Q: The target is a reactive intermediate/imine deaminase from Gammaproteobacteria: MTTTKTSQAPAAIGPYSQACSFGGLTFVSGQLGLVPETGLLVSDDVVDQSHQALLNLKAIASAERLLMTDIVKLTLYLVDLSDFKRVNDVLSQTLLEPYPARATVGVAALPMGAKIEIDAIIANTHG

The starting design is an 87-residue minibinder: GETPFEAVRNDKRLQELLRQLRKHGFHLFIFIIPVGKVFKNGKLKTVYKYHLSLERKRGAPLTEEVERIAEQAYERVRKIFEELAKQ

Predicted structure:
Amino acid sequence: MTTTKTSQAPAAIGPYSQACSFGGLTFVSGQLGLVPETGLLVSDDVVDQSHQALLNLKAIASAERLLMTDIVKLTLYLVDLSDFKRVNDVLSQTLLEPYPARATVGVAALPMGAKIEIDAIIANTHG
Amino acid sequence: GETPFEAVRNDKRLQELLRQLRKHGFHLFIFIIPVGKVFKNGKLKTVYKYHLSLERKRGAPLTEEVERIAEQAYERVRKIFEELAKQ
């Protein structure tokens, strides 16, 4: 098992890694809309947070030389499911076919008062 | 005024360039990130920047045509944000 550490995504501030790789898969810790340099939410808006979370996910994938198109599963955690359409619009503009498997669930709260969290499972396709 | 998200989504030239890149196996990611706020015209407005990342599908050739299309897309995004800054 190997782990990922990059300064281009928010630092791990607890007992977790940004990602772990095992068995041909890379498991990315849930990404919040945090700015890597400050560790703070980019804004209180769910769309802004979605863009930042996806950029953080991209940075972690890139540290392992993996592509966004290598993602096989996304899980979205939303504090308010009424944001589903706006978040889905961000994903439809960012992701490319074939789309990954996906779950979207409502949760009571997220860390740092975030409105969205995104985790991913990425296929290690480096050959 | 138009938001950066709307400006990018609604720019027909940019969207066509993105489609051409995808046809060749390339995906241009455009991330739009707030970086601060400014007081303008009696209102507090969010300032945005963009981050571009070009992904190549495995096996997709990086040809002169793809490079030309990508450069046109980069230039188009730059112009969109320059126009937004004039608002």

Where do they meet?

A: The site spans the target's helical residues from Val47 to Lys58, Met68 to Asp70 and Arg86 to Thr94, plus loop residues including Leu67, Leu96 and Thr125. All structures and binding effects here are computed predictions, not laboratory measurements.

Q: The binder's Glu55, on strand 2, forms a salt bridge with target Lys58, touches Leu67 and Met68, and hydrogen-bonds to the Met68 backbone. Can Glu55Trp be regarded as beneficial?

A: No, it is predicted to be highly detrimental. The binder cannot be placed with confidence, probably because a bulky, neutral ring cannot replace the carboxylate's polar contacts.

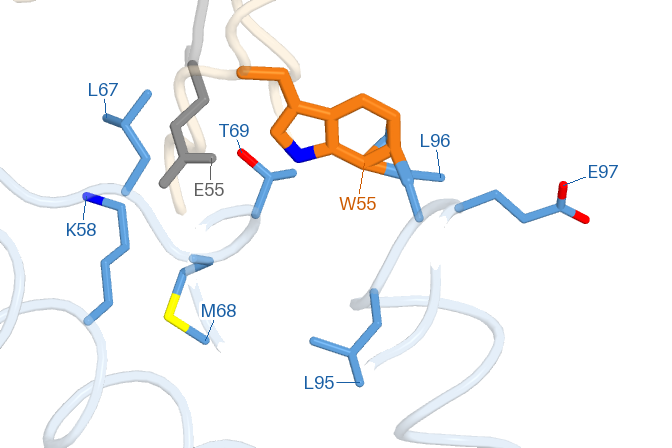
Glu55Trp, with the old side chain gray, the new one orange, and target residues including Lys58, Leu67 and Met68 blue. These views use one predicted model apiece and draw its polar contacts as dashes; a bond that most other predictions lack is treated as absent in the text.

Q: On binder strand 1, Phe29 rests against target Met68 and Thr94. Does Phe29Met weaken binding?

A: No, predicted binding is stronger, and the substitution is carried forward. Methionine keeps both contacts and adds target Lys58, perhaps because a flexible chain fits better. Elsewhere, binder Arg9 gains a salt bridge to target Asp89, while binder Glu55 loses its own.

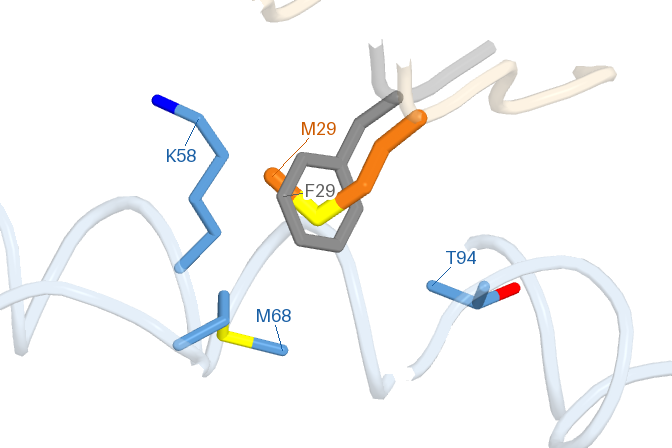
Phe29Met beside target Lys58, Met68 and Thr94.

Q: Binder Phe31, on the same strand, contacts target Leu54, Leu55, Lys58 and Thr94. Does Phe31Asp damage binding?

A: It does; predicted binding suffers badly. No reliable arrangement emerges, likely because a small, charged group replaces a ring on a hydrophobic patch.

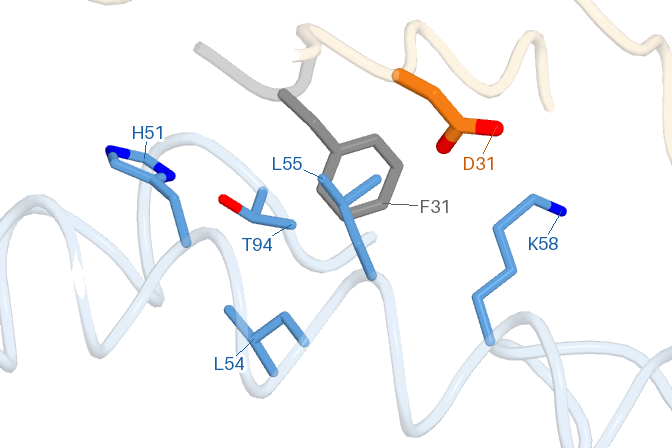
Phe31Asp facing target Leu54, Leu55, Lys58 and Thr94.

Q: Binder Glu55 now touches target Leu67 and Met68 and bonds to the backbone of Met68 and Thr69. Does Glu55Asp improve on the best design so far?

A: No, modelled binding declines. Of those contacts, only the Met68 hydrogen bond survives. The charge is the same, which suggests that glutamate's extra reach matters.

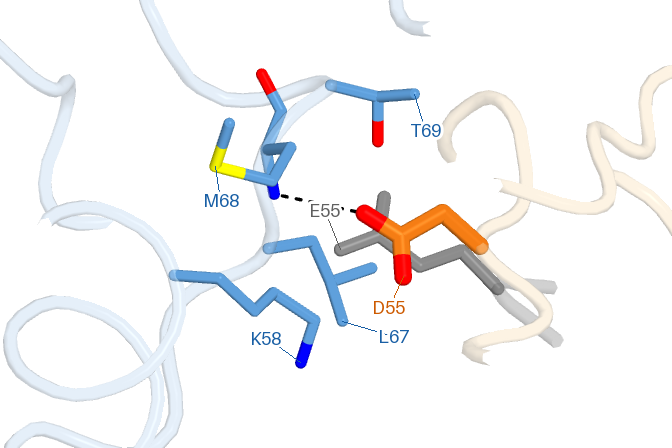
Glu55Asp near target Leu67, Met68 and Thr69.

Q: What affinity change is expected from Phe31Trp, which enlarges the binder's ring over target Leu54 and Leu55?

A: A large predicted decrease. The binder's placement becomes uncertain. Tryptophan is still aromatic, but its double ring may be too big for this space.

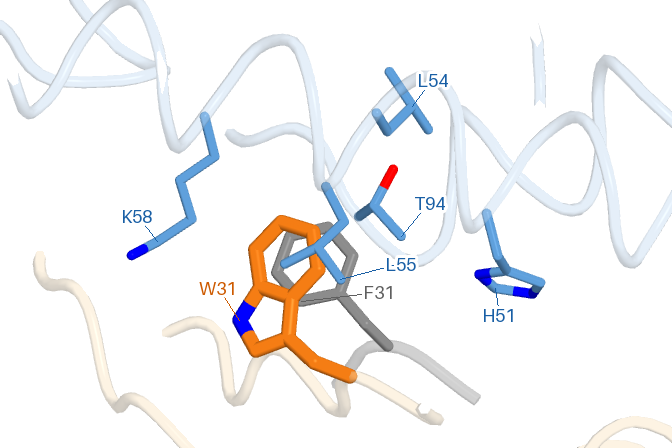
Phe31Trp with target Leu54, Leu55, Lys58 and Thr94.

Q: Arg58, in a binder loop, makes a salt bridge with target Asp70 and a hydrogen bond with Thr125. What is the expected outcome of Arg58Asn?

A: Probably diminished binding. Asparagine holds no lasting contact with the target, presumably because it lacks both the length and the positive charge.

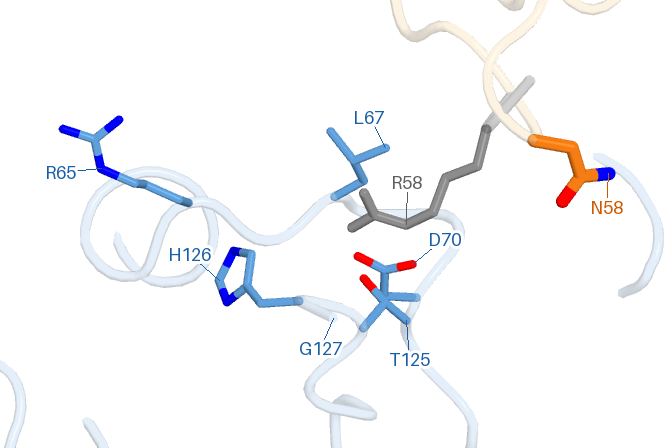
Arg58Asn near target Leu67, Asp70 and Thr125.

Q: His27, on binder strand 1, bonds to the target's Thr94 backbone and lies against Thr94, Leu95 and Leu96. Is His27Phe beneficial?

A: No, it is predicted to be detrimental. Phenylalanine keeps the packing and adds target Thr69, but cannot make the hydrogen bond. Binder Glu55 regains its salt bridge yet loses its bond to target Met68, so the larger ring may unsettle its neighbours.

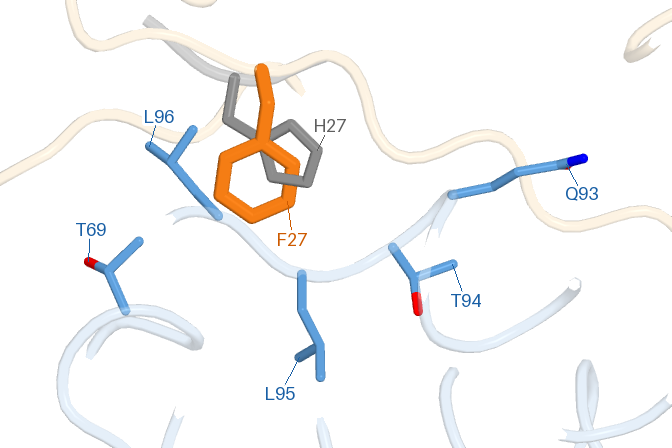
His27Phe among target Thr69, Thr94, Leu95 and Leu96.

Q: Tyr48, on binder strand 2, only grazes target Asp48. Does Tyr48Pro make a weaker binder?

A: Yes, far weaker in the prediction. Proline makes no consistent contact, but so small a loss hardly explains the result. With no backbone NH and restricted geometry, proline probably disrupts the strand.

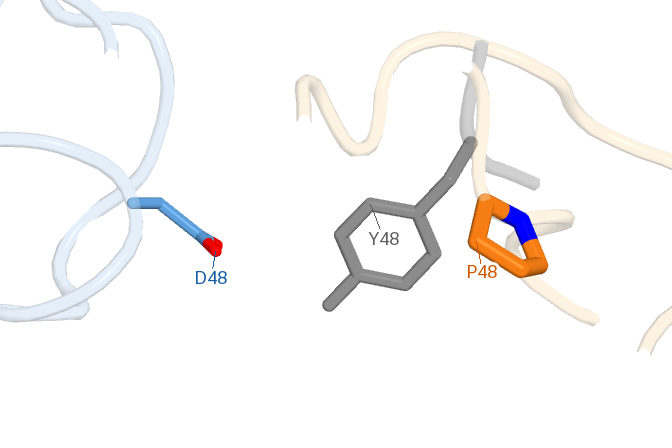
Tyr48Pro beside target Asp48.

Q: Ile33, on binder strand 1, sits against target His51, Gln52 and Leu55. Does Ile33Gln harm binding?

A: It does; computed binding suffers. Glutamine hydrogen-bonds to Gln52 and still touches Leu55, but gives up the other packing. The new bond apparently cannot repay the lost hydrophobic contact.

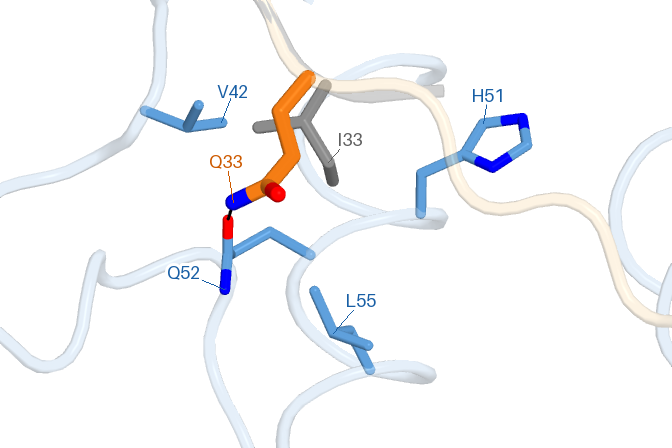
Ile33Gln facing target His51, Gln52 and Leu55.

Q: Next door, binder Ile32 touches target His51 and bonds to it through its own backbone. Does Ile32His improve on the best design so far?

A: No, predicted binding declines. Histidine still touches and hydrogen-bonds to His51, but the backbone bond is gone. Isoleucine's branched side chain, which favors strands, may hold that backbone in position.

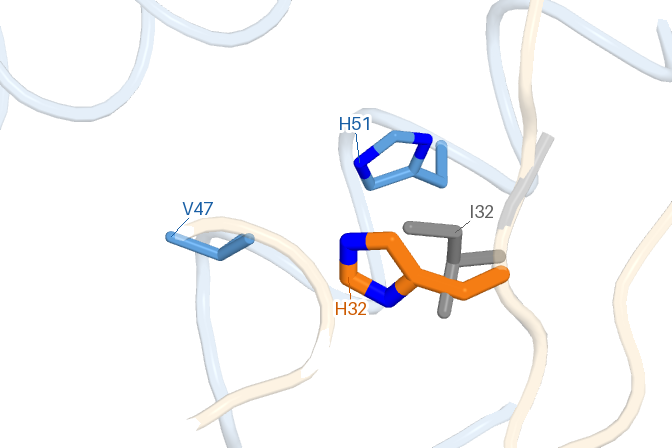
Ile32His near target Val47 and His51.

Q: Phe5, on binder helix 1, leans on target Val47 and His51. What affinity change is expected for Phe5Leu?

A: A predicted increase, so it joins Phe29Met in the best design so far. Leucine instead meets target Asp89, Val90 and Gln93, and binder Val8 and Arg9 also gain contact with Gln93. The smaller side chain may let the two helices settle together.

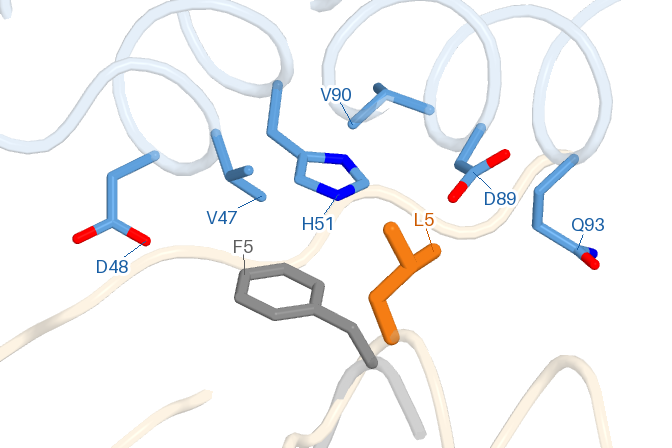
Phe5Leu with target Val47, His51, Asp89, Val90 and Gln93.

Q: Val66, on binder helix 3, has no persistent contact with the target. What outcome is expected from Val66Ala?

A: Improved binding is predicted, and this substitution is kept too. Alanine also stays clear of the target. Binder Tyr48 gains packing against target Asp48 and binder Glu55 loses its bond to target Thr69, but these shifts do not clearly explain the gain.

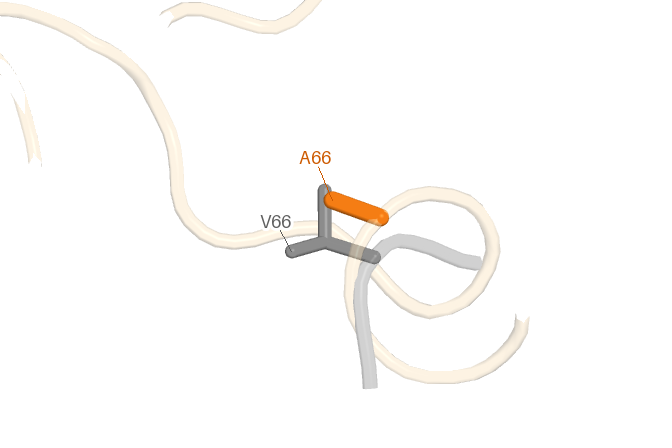
Val66Ala, with no target residue close enough to draw.

Q: Phe31Tyr adds a hydroxyl to the binder ring that meets target Leu54, Leu55, Lys58 and Thr94. Can that be considered beneficial?

A: No, it is modelled as detrimental. Tyrosine keeps those partners, but binder Met29 and Glu55 lose contact with target Lys58, salt bridge included. Accommodating the hydroxyl may displace that lysine.

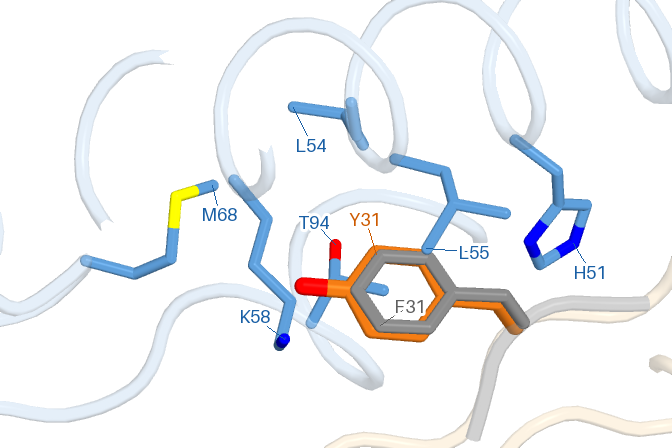
Phe31Tyr against target Leu54, Leu55, Lys58 and Thr94.

Q: Binder His27 still bonds to the target's Thr94 backbone and touches Leu95 and Leu96. Does His27Leu weaken binding?

A: No, predicted binding is essentially unchanged, and histidine stays. Leucine lies against the same residues without the hydrogen bond. Binder Arg22 gains bonds to the target backbone at Ser92 and Leu95, while binder Leu5 loses its contacts, so gains and losses may cancel.

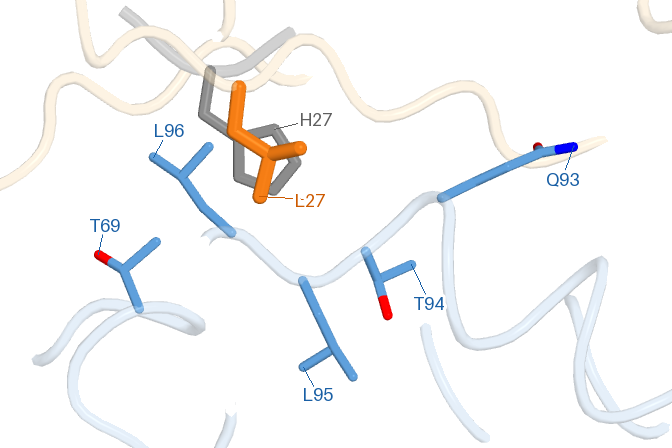
His27Leu beside target Thr94, Leu95 and Leu96.

Q: With Leu5 and Ala66 in place, binder Ile32 retains its packing and backbone bond to target His51. Does Ile32His damage binding in this setting?

A: It does; predicted binding suffers greatly. Histidine again trades the backbone bond for another hydrogen bond to His51. Binder Arg9 and Gln15 also lose touch with target Gln93, suggesting that the disturbance spreads to the binder's helices.

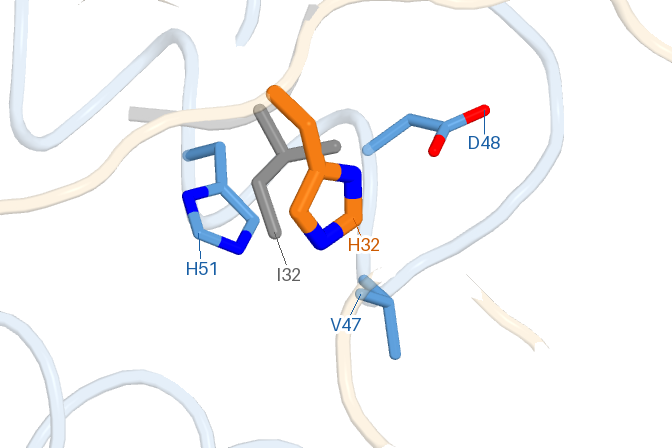
Ile32His with target Val47, Asp48 and His51.

Q: Does Ile32Tyr, at that same contact with target His51, improve on the best design so far?

A: No, computed binding declines steeply. Tyrosine touches His51 and bonds to target Gln93, but the backbone bond disappears, as do contacts from binder Arg9 and Gln15 to Gln93. Rings seem to fit poorly here.

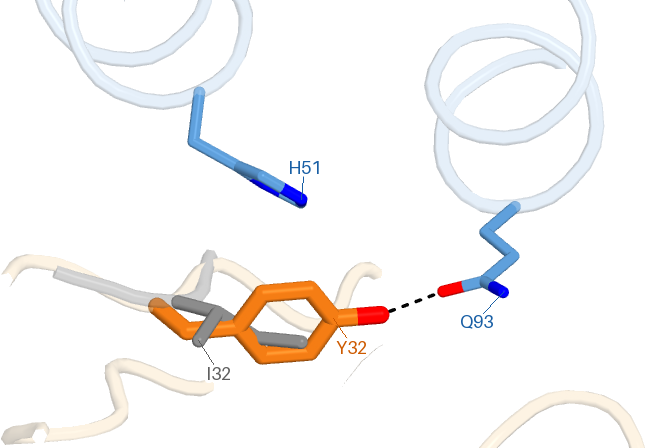
Ile32Tyr near target His51 and Gln93.

Q: Ile30, on binder strand 1, only brushes target His51, Gln93 and Thr94. What affinity change is expected for Ile30Glu?

A: A large predicted decrease, with no dependable placement of the binder. Such faint contacts do not explain it; the charge may disturb the binder's own hydrophobic packing.

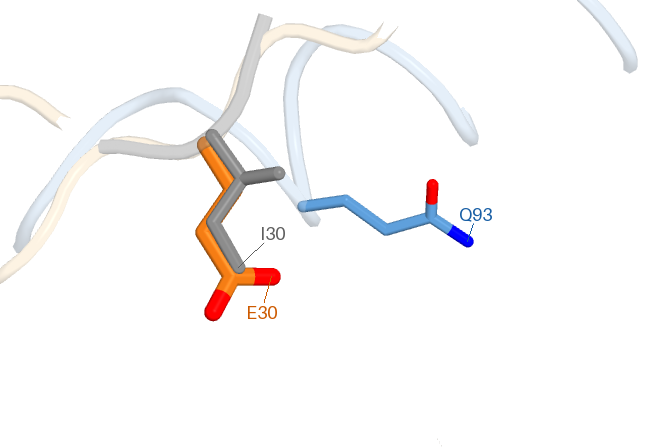
Ile30Glu beside target Gln93.

Q: Binder Glu55 currently pairs with target Lys58, touches Leu67 and Met68, and bonds to the Met68 backbone. What is the expected outcome of Glu55Ile?

A: Probably much diminished binding. Isoleucine merely skims target Leu67 and Thr69. Its side chain can form neither a salt bridge nor a hydrogen bond, which likely accounts for the drop.

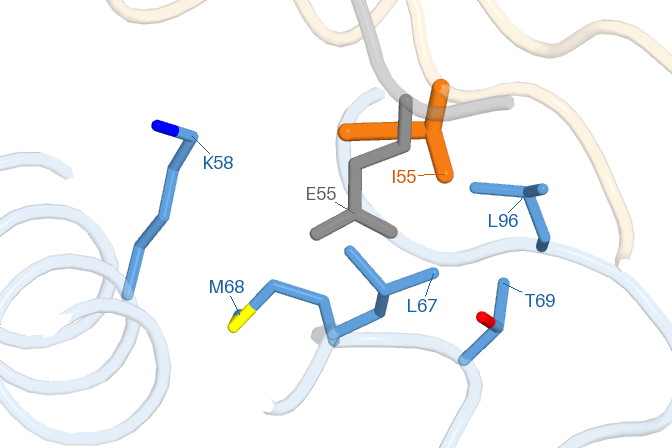
Glu55Ile among target Lys58, Leu67, Met68 and Thr69.

Q: Binder Met29 nestles against target Lys58, Met68 and Thr94. Is Met29Leu beneficial?

A: No, it is predicted to be inconsequential, so methionine stays. Leucine keeps the same partners, suggesting that either medium-sized hydrophobic chain suits this spot.

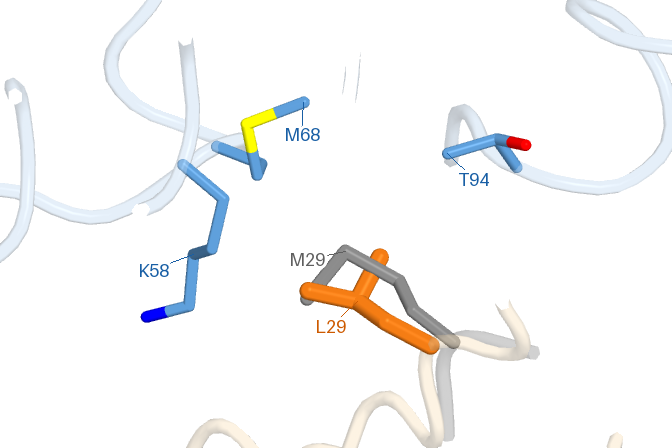
Met29Leu facing target Lys58, Met68 and Thr94.

Q: Which design is best overall?

A: The one combining Phe5Leu, Phe29Met and Val66Ala, which has a confidently modelled interface and is predicted to bind far better than the start: GETPLEAVRNDKRLQELLRQLRKHGFHLMIFIIPVGKVFKNGKLKTVYKYHLSLERKRGAPLTEEAERIAEQAYERVRKIFEELAKQ

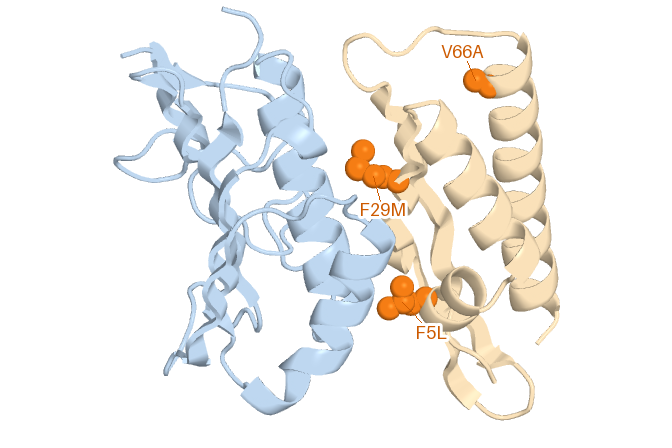
The final complex, with the target pale blue, the binder pale orange, and the side chains of Phe5Leu, Phe29Met and Val66Ala as orange spheres.

Q: What does this target want from a binder?

A: The predictions favor a hydrophobic strand with closely fitted side chains: phenylalanine at binder position 31 over target Leu54 and Leu55, methionine or leucine at 29 against target Met68, and isoleucines at 32 and 33 by target His51. Position 27 accepts histidine or leucine. Leucine is favored at 5, against the target helix bearing Gln93, and alanine at 66, away from the interface.

They also favor long, charged side chains beside that patch: binder Glu55 reaching target Lys58 and the Met68 backbone, and binder Arg58 reaching target Asp70 and Thr125.

They argue against shortening or neutralizing those charged residues, adding bulk or polarity at 31, placing rings at 32 or phenylalanine at 27, and making 33 polar. Even where the binder's strands make little contact with the target, glutamate at 30 and proline at 48 are predicted to be very costly.